# Side-chain requirements of a minibinder against an HNH endonuclease

The target was an HNH endonuclease, or possibly one domain of it: MNPLRPYMRFEIDKVFNLVKAAMHAEAMKRGYGRALYQDCYTGQTWNGGESYDYEHIYGAEWVHSAYKHLLTDEQIALVVNCPENVAITSRAINQSKGKTDPEVWFANPRNIENHRIDLKLALSNIKKAKVGIEKKVKELTR

The starting design was a helical minibinder of 85 residues: MTKEDFDRAAREAYEAIEEQYDLVEAGRDSSEAERRFEEALKNFNRVYEEYQAEHGDEQARLIYELVKLDVSFRRGRIERFRAAR

The predicted pose of the binder on its target:
Amino acid sequence: MNPLRPYMRFEIDKVFNLVKAAMHAEAMKRGYGRALYQDCYTGQTWNGGESYDYEHIYGAEWVHSAYKHLLTDEQIALVVNCPENVAITSRAINQSKGKTDPEVWFANPRNIENHRIDLKLALSNIKKAKVGIEKKVKELTR
Amino acid sequence: MTKEDFDRAAREAYEAIEEQYDLVEAGRDSSEAERRFEEALKNFNRVYEEYQAEHGDEQARLIYELVKLDVSFRRGRIERFRAAR
């Protein structure tokens, strides 16, 4: 594979849409016909129809840059979308964070204050995502 | 030692490790960037210790932990790139 190849958003989004559908179906079961989620950064509860988004804790560009030398585009899409890296947060947080590395975004105290981040919870979920990413990469490169 | 000093030290460590990676990826000599990164990281650790000795700030402790995680990953990215060549 070409380690210098450009970022391939289409493959990542294709898998992401499948993961979102599966997560929504499970959340509907928990909420008796209404999606029920907990925010991975603030701890608040989200119900279907509220302003939440599905969140890549480590963004697609981050994972692609990190692993394009080892993995195919299809494998990168699986890594980006591993269960530990896909979670729920507010649309506002997701848009503000964008493609910024989580450690950089969460190191800014204005973000913590403006979005009422539970930093202990956020750190726990960031660590879990990183472990999940590394585990998936190992599984794919055996 | 101020919060701005801590934030600046973190930013400098990020910038140095990214420069090192960019040179490695380009197949260029990265030895100077590596030295600068090691110095920046040492400084960031020192600044954190001095800041916490004065302030005992739990939020800064969590941010320090996050920065250390990111730095550790970025070092590993360089090693994975070199191993794949």

The site on the target was largely helical. Phe106, Ala107, Ile112, Leu119 and Leu123 formed a nonpolar patch, with Lys120, Lys127 and Lys130 nearby. Asp101 and Glu103 supplied negative charge, and a further region included Tyr58, Trp62, Ser65, Ala66 and His69.

All structures and effects reported here were computed and, though plausible, have not been checked by experiment. Each variant was made from, and compared with, the best design at that point, termed the template.

## Glu65→Leu and Leu66→Ala

Predicted binding was reduced by this pair of mutations in binder helix 3. Neither the starting design nor the variant could be placed reliably on the target, so no contacts explained the difference.

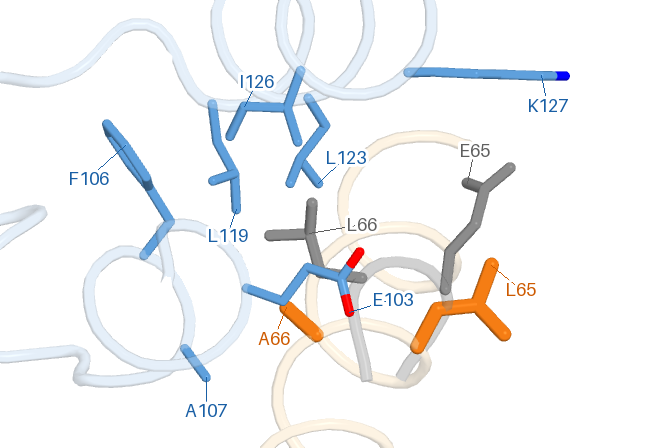
Glu65→Leu and Leu66→Ala, with old side chains in gray, new ones in orange and target residues, including Phe106, Leu123 and Lys127, in blue. Only one of the repeated predictions is pictured each time, with dashes for its possible hydrogen bonds; the text counts only contacts that most of the models share.

## Asp70→Asn

Asp70→Asn, in helix 3, greatly improved predicted binding. The binder now adopted a well-defined position, in which Asn70 hydrogen-bonded to target Asp101 and rested against Glu103. An aspartate would probably have been repelled by these two carboxylates, whereas the similarly sized amide was neutral and could donate a hydrogen bond. This variant became the template.

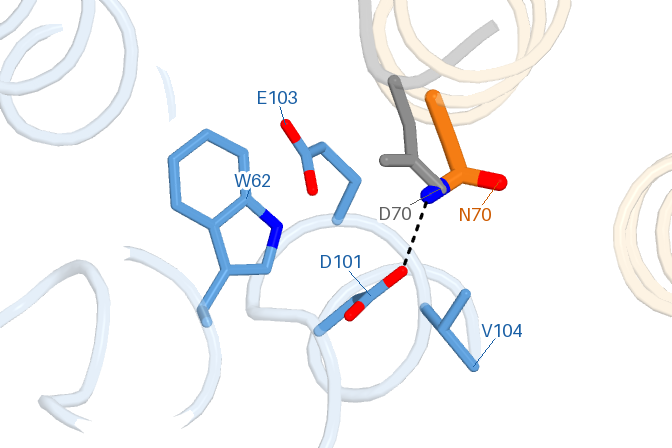
Asp70→Asn with target Trp62, Asp101, Glu103 and Val104.

## Glu25→Arg and Leu69→Pro

Together, these mutations were predicted to be strongly deleterious. In the template, Glu25 of helix 1 had grazed target Ser65, and Leu69 of helix 3 had lain against target Lys127; the variant had no dependable placement. Proline may have distorted helix 3, although its effect was not separated from that of the charge reversal.

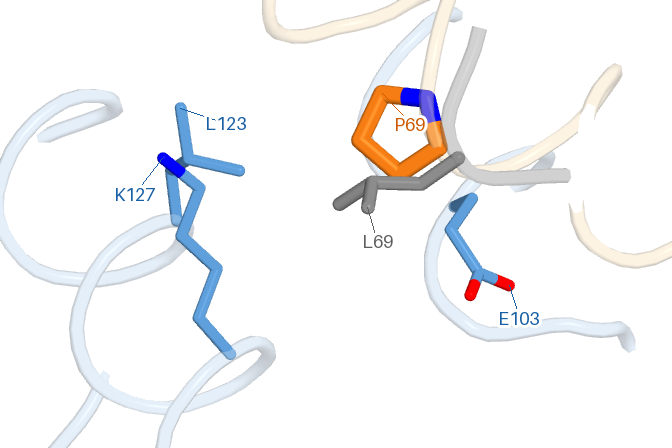
Leu69→Pro, overlaid on the template's pose, with target Glu103, Leu123 and Lys127.

## Glu65→Phe

By the model, the Glu65→Phe variant was far less likely to bind. Binder Glu65 had contacted target Leu123 and Lys127, forming a salt bridge with the lysine. The variant gave no reliable complex, plausibly because a bulky, uncharged ring could not replace that pairing.

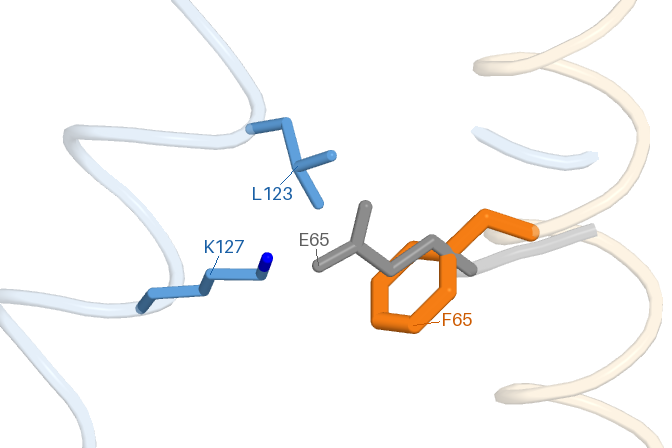
Glu65→Phe with target Leu123 and Lys127.

## Ile63→Gln and Leu66→Phe

This double mutation in helix 3 sharply reduced predicted binding. Ile63 had packed against target Ala107 and Ile112, whereas glutamine only brushed Pro109 and Leu119. Leu66 had sat among target Glu103, Phe106, Leu119 and Leu123; phenylalanine left Glu103 and reached Ala122 and Ile126. Binder Asn70 also lost its hydrogen bond to target Asp101, and binder Gln59 its contact with Ile112. Added polarity, added bulk or both may have unseated the helix.

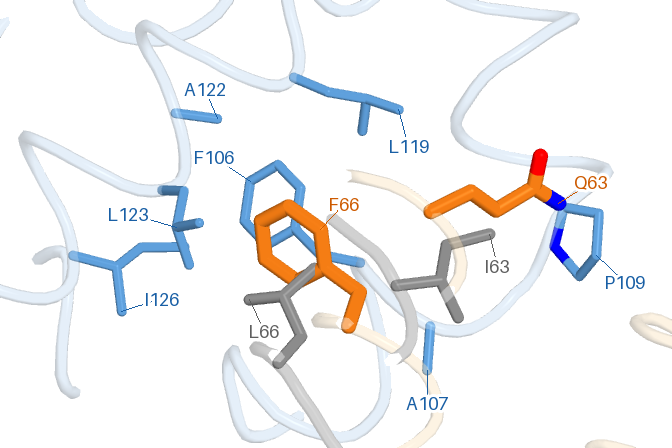
Ile63→Gln and Leu66→Phe with target residues including Phe106, Pro109, Leu119 and Leu123.

## Glu65→Tyr

Tyrosine at binder position 65 was predicted to be highly deleterious. As with phenylalanine, no trustworthy arrangement emerged, suggesting that a hydroxyl on the ring was no substitute for the carboxylate that had paired with target Lys127.

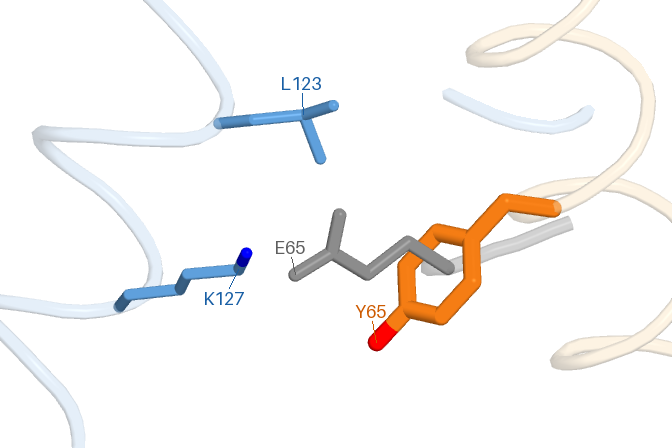
Glu65→Tyr with target Leu123 and Lys127.

## Tyr21→Ala

Predicted binding was essentially unchanged by Tyr21→Ala in helix 1. The tyrosine had only skimmed target Ser65, and alanine made no persistent contact, while binder Arg77 gained a hydrogen bond to that serine. The ring appeared dispensable in this background, but its removal brought no advantage and was not carried forward.

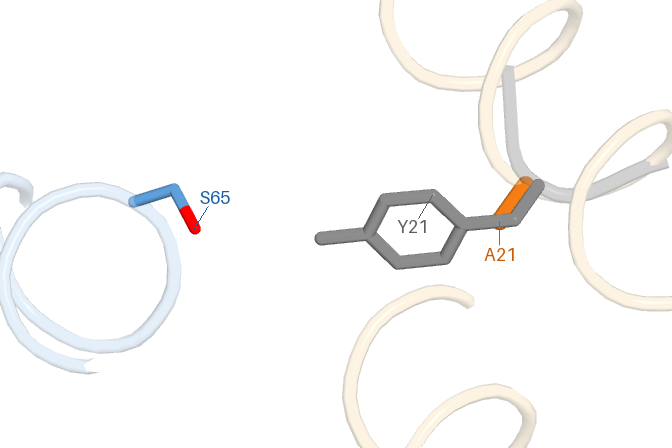
Tyr21→Ala with target Ser65.

## Tyr14→Trp

Tyr14→Trp, in helix 1, made the design much less likely to bind in the model. Tryptophan kept the tyrosine's contact with target Val104 and added Ala107, while binder Leu66 exchanged target Leu119 for Ala107. The larger ring may therefore have disturbed the neighboring packing of helix 3.

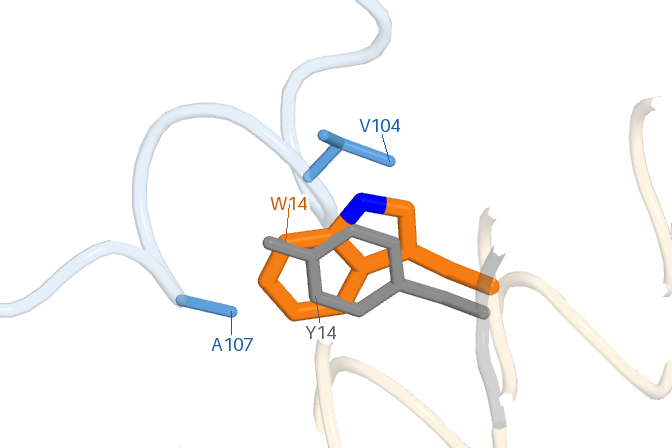
Tyr14→Trp with target Val104 and Ala107.

## Leu62→Lys

A large reduction in predicted binding followed Leu62→Lys in helix 3. The leucine had leaned on target Leu119 and Lys120, and the variant could not be positioned with confidence. A charged group was probably a poor partner for the target's leucine and may also have been repelled by its lysine.

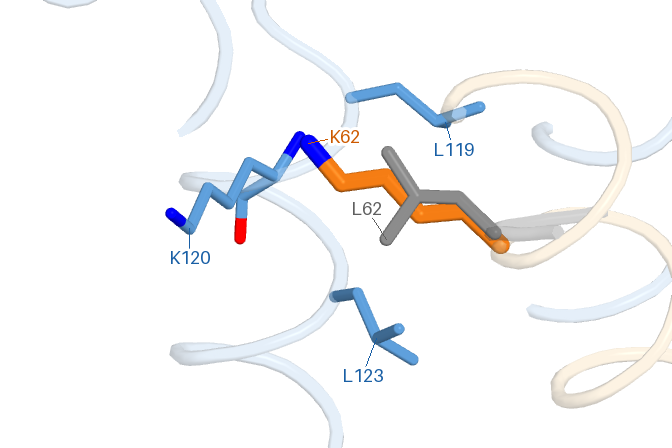
Leu62→Lys, overlaid on the template's pose, with target Leu119, Lys120 and Leu123.

## Phe73→Lys

Phe73→Lys, in helix 3, was predicted to be severely deleterious. The ring had covered target Trp62 and Ala66, whereas lysine found no stable partner. The binder shifted, losing contacts from Tyr14, Gln59 and Ile63, and its Arg11 came to pair with target Glu113 while lying near the like-charged Arg110. Aromatic packing at position 73 thus seemed to help hold the binder in register.

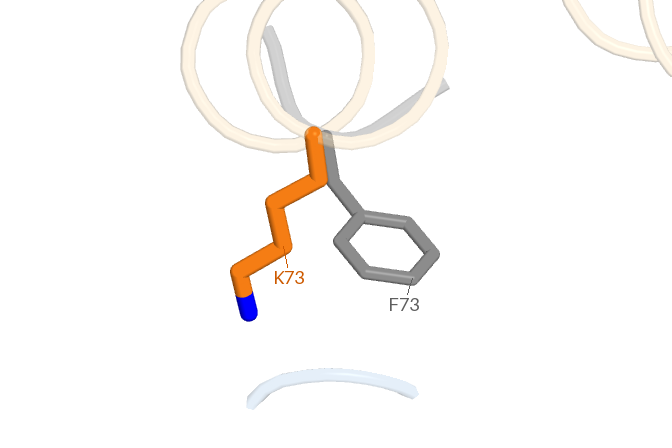
Phe73→Lys, with the template binder overlaid on the variant's pose and no target residue near enough to draw.

## Lys3→Ile and Leu66→Asn

With both mutations present, predicted binding was greatly reduced. Lys3 of helix 1 had made only glancing contact with target Pro109, whereas Leu66 had been seated in the nonpolar patch. No reliable complex was obtained. A polar amide in that patch was the likelier cause, but neither mutation was tested alone.

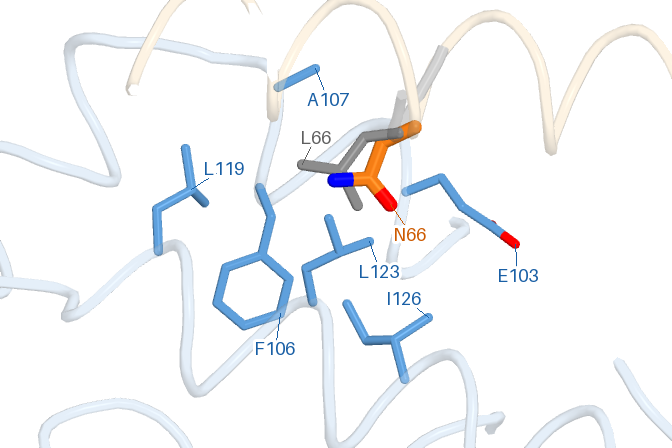
Leu66→Asn, overlaid on the template's pose, with target residues including Phe106, Leu119 and Leu123.

## Glu25→Asn and Glu65→Asp

The model judged this double variant far less likely to bind, and its position was uncertain. Aspartate kept the charge of binder Glu65 but may have been too short to reach target Lys127. The change at binder Glu25, previously at the margin of target Ser65, could also have contributed.

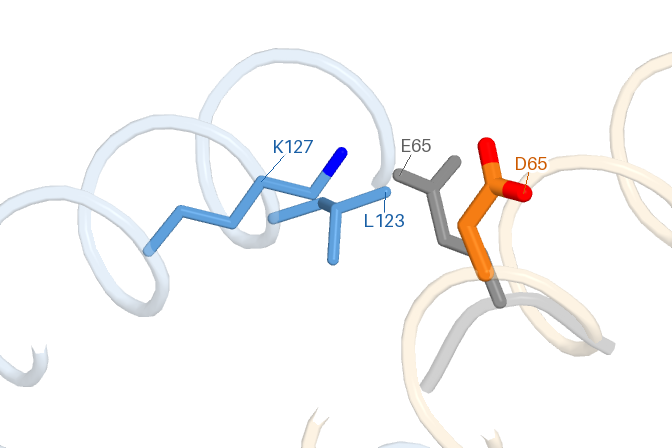
Glu65→Asp with target Leu123 and Lys127.

## Leu62→Glu

Leu62→Glu strongly reduced predicted binding. Glutamate still touched target Leu119 and Lys120 and added Leu123, but binder Glu65 no longer packed against target Lys127. Since both charges fared badly at position 62, the loss of nonpolar character probably mattered more than the sign.

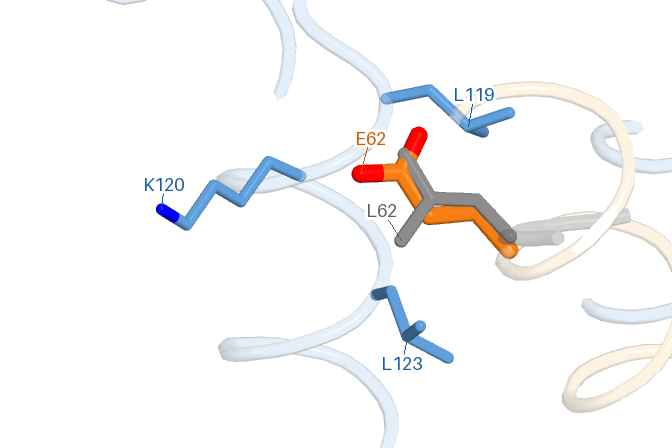
Leu62→Glu with target Leu119, Lys120 and Leu123.

## Lys3→Ile and Leu62→Gln

This combination was predicted to be very deleterious. Ile3 settled against target Pro109, and Gln62 kept target Leu119 but traded Lys120 for Leu123. Binder Arg77, Arg80 and Phe81 gained contacts with target Ser65, Tyr67 and His69, respectively, while binder Leu66 lost Leu119. The gains apparently did not offset poorer packing in the nonpolar patch, though the share of each mutation was unresolved.

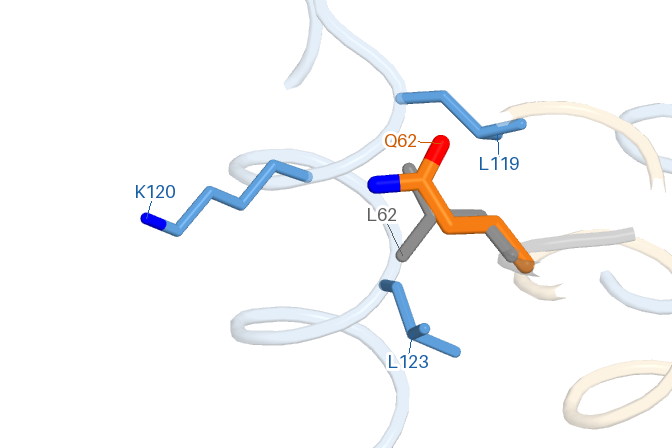
Leu62→Gln with target Leu119, Lys120 and Leu123.

## Glu18→Gln and Arg77→Ile

Glu18→Gln in helix 1 and Arg77→Ile in helix 3 were together predicted to be beneficial. Glu18 had lacked a steady partner, and glutamine lightly touched target Asp101. Arg77 had only skirted target Ser65, Ala66 and His69, whereas isoleucine packed against Trp62 and Ala66.

Elsewhere, binder Glu25 gained a hydrogen bond to target Ser65, and binder Leu69 reached Glu103 and Lys130. Binder Glu65 and Phe73 gave up packing against target Lys127 and Ala66, respectively, although the Glu65 salt bridge persisted. Better nonpolar contact, less negative charge near Asp101, or both could explain the improvement. Both mutations entered the template.

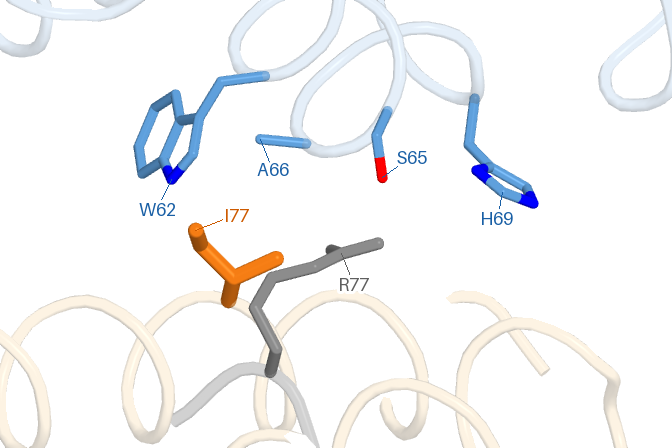
Arg77→Ile with target Trp62, Ser65, Ala66 and His69.

## Phe81→Leu

Relative to the new template, Phe81→Leu in helix 3 greatly reduced predicted binding. Phenylalanine had spanned target Ala66 and His69, but leucine retained only His69. Binder Tyr21 and Glu25 lost their hydrogen bonds to target Ser65, and binder Ile63 lost Ile112. Despite new contacts from binder Glu25, Leu69 and Phe73, the smaller side chain seemed to support the interface less well.

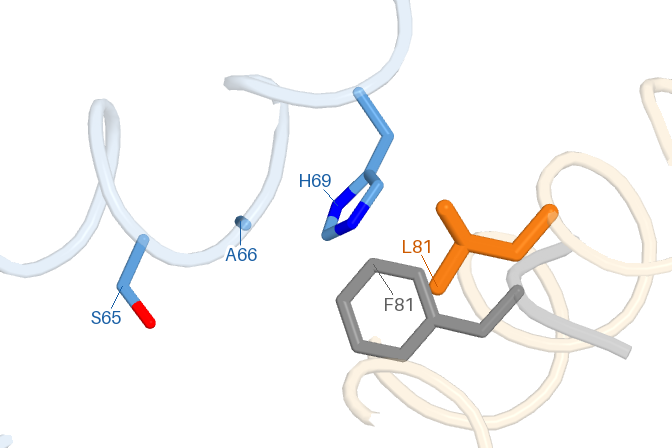
Phe81→Leu with target Ser65, Ala66 and His69.

## Leu66→Ala and Phe73→Asp

These two mutations left the design far less likely to bind, by the model. The new alanine reached only target Ala107 and Leu123. Phe73 had lain among target Tyr58, Trp62, Lys130 and Glu134; aspartate hydrogen-bonded to Tyr58 and formed a salt bridge with Lys130, but also approached the like-charged Glu103. Binder Gln59, Glu65 and Leu69 lost packing, while Leu62 gained some. Lost nonpolar surface and charge repulsion may both have outweighed the new polar bonds.

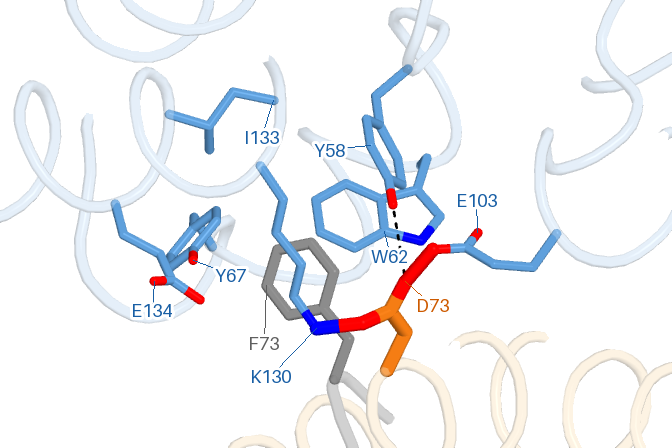
Phe73→Asp with target residues including Tyr58, Trp62, Glu103 and Lys130.

## Leu62→Phe and Glu65→Ser

Predicted binding was much reduced by this pair. Phe62 contacted target Phe106, Leu119 and Leu123 but no longer Lys120, and the new serine touched Leu123 without replacing the salt bridge to Lys127. The binder moved, forming hydrogen bonds to target Asp101 and His69 while losing those to Ser65 and the contact of its Gln59 with Ile112. Either the larger ring or the missing charge could have been responsible.

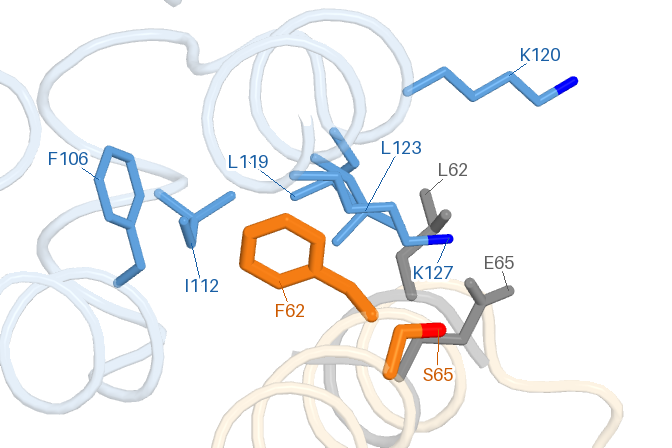
Leu62→Phe and Glu65→Ser with target residues including Phe106, Leu119, Leu123 and Lys127.

## The resulting design

The best design carried Glu18→Gln, Asp70→Asn and Arg77→Ile, and its predicted binding was greatly improved over the start, with a confidently modelled interface.

Its sequence was: MTKEDFDRAAREAYEAIQEQYDLVEAGRDSSEAERRFEEALKNFNRVYEEYQAEHGDEQARLIYELVKLNVSFRRGIIERFRAAR

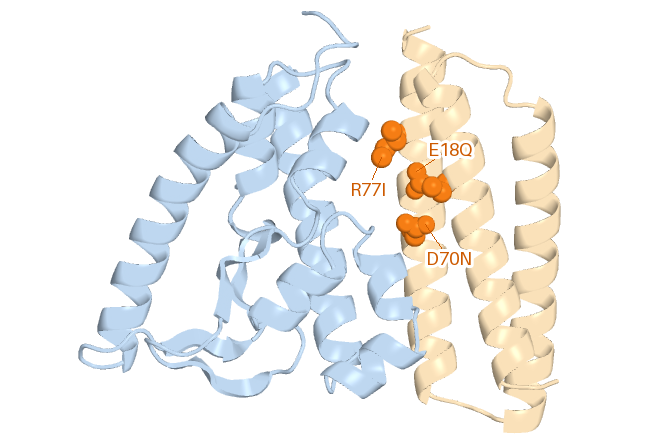
The whole final complex, with the target in pale blue, the binder in pale orange and the side chains from Glu18→Gln, Asp70→Asn and Arg77→Ile as orange spheres.

The predictions favored an interface carried by binder helix 3. Position 70 was better served by a neutral hydrogen-bond donor than by an acid beside target Asp101 and Glu103. Aliphatic side chains at binder Leu62, Ile63 and Leu66 suited the nonpolar patch, while Glu65 paired with target Lys127 and binder Leu69 packed alongside. Around target Trp62, Ala66 and His69, the model preferred phenylalanine at binder positions 73 and 81, and isoleucine at 77 in combination with glutamine at 18. Helix 1 added support through Tyr14 on target Val104, and through Tyr21 and Glu25 at target Ser65.

The predictions disfavored charge at binder positions 62 and 73, aromatic rings at 65, a larger ring at 14 and a smaller side chain at 81. On the weaker evidence of paired mutations, they also argued against proline within helix 3 and against replacing Leu66.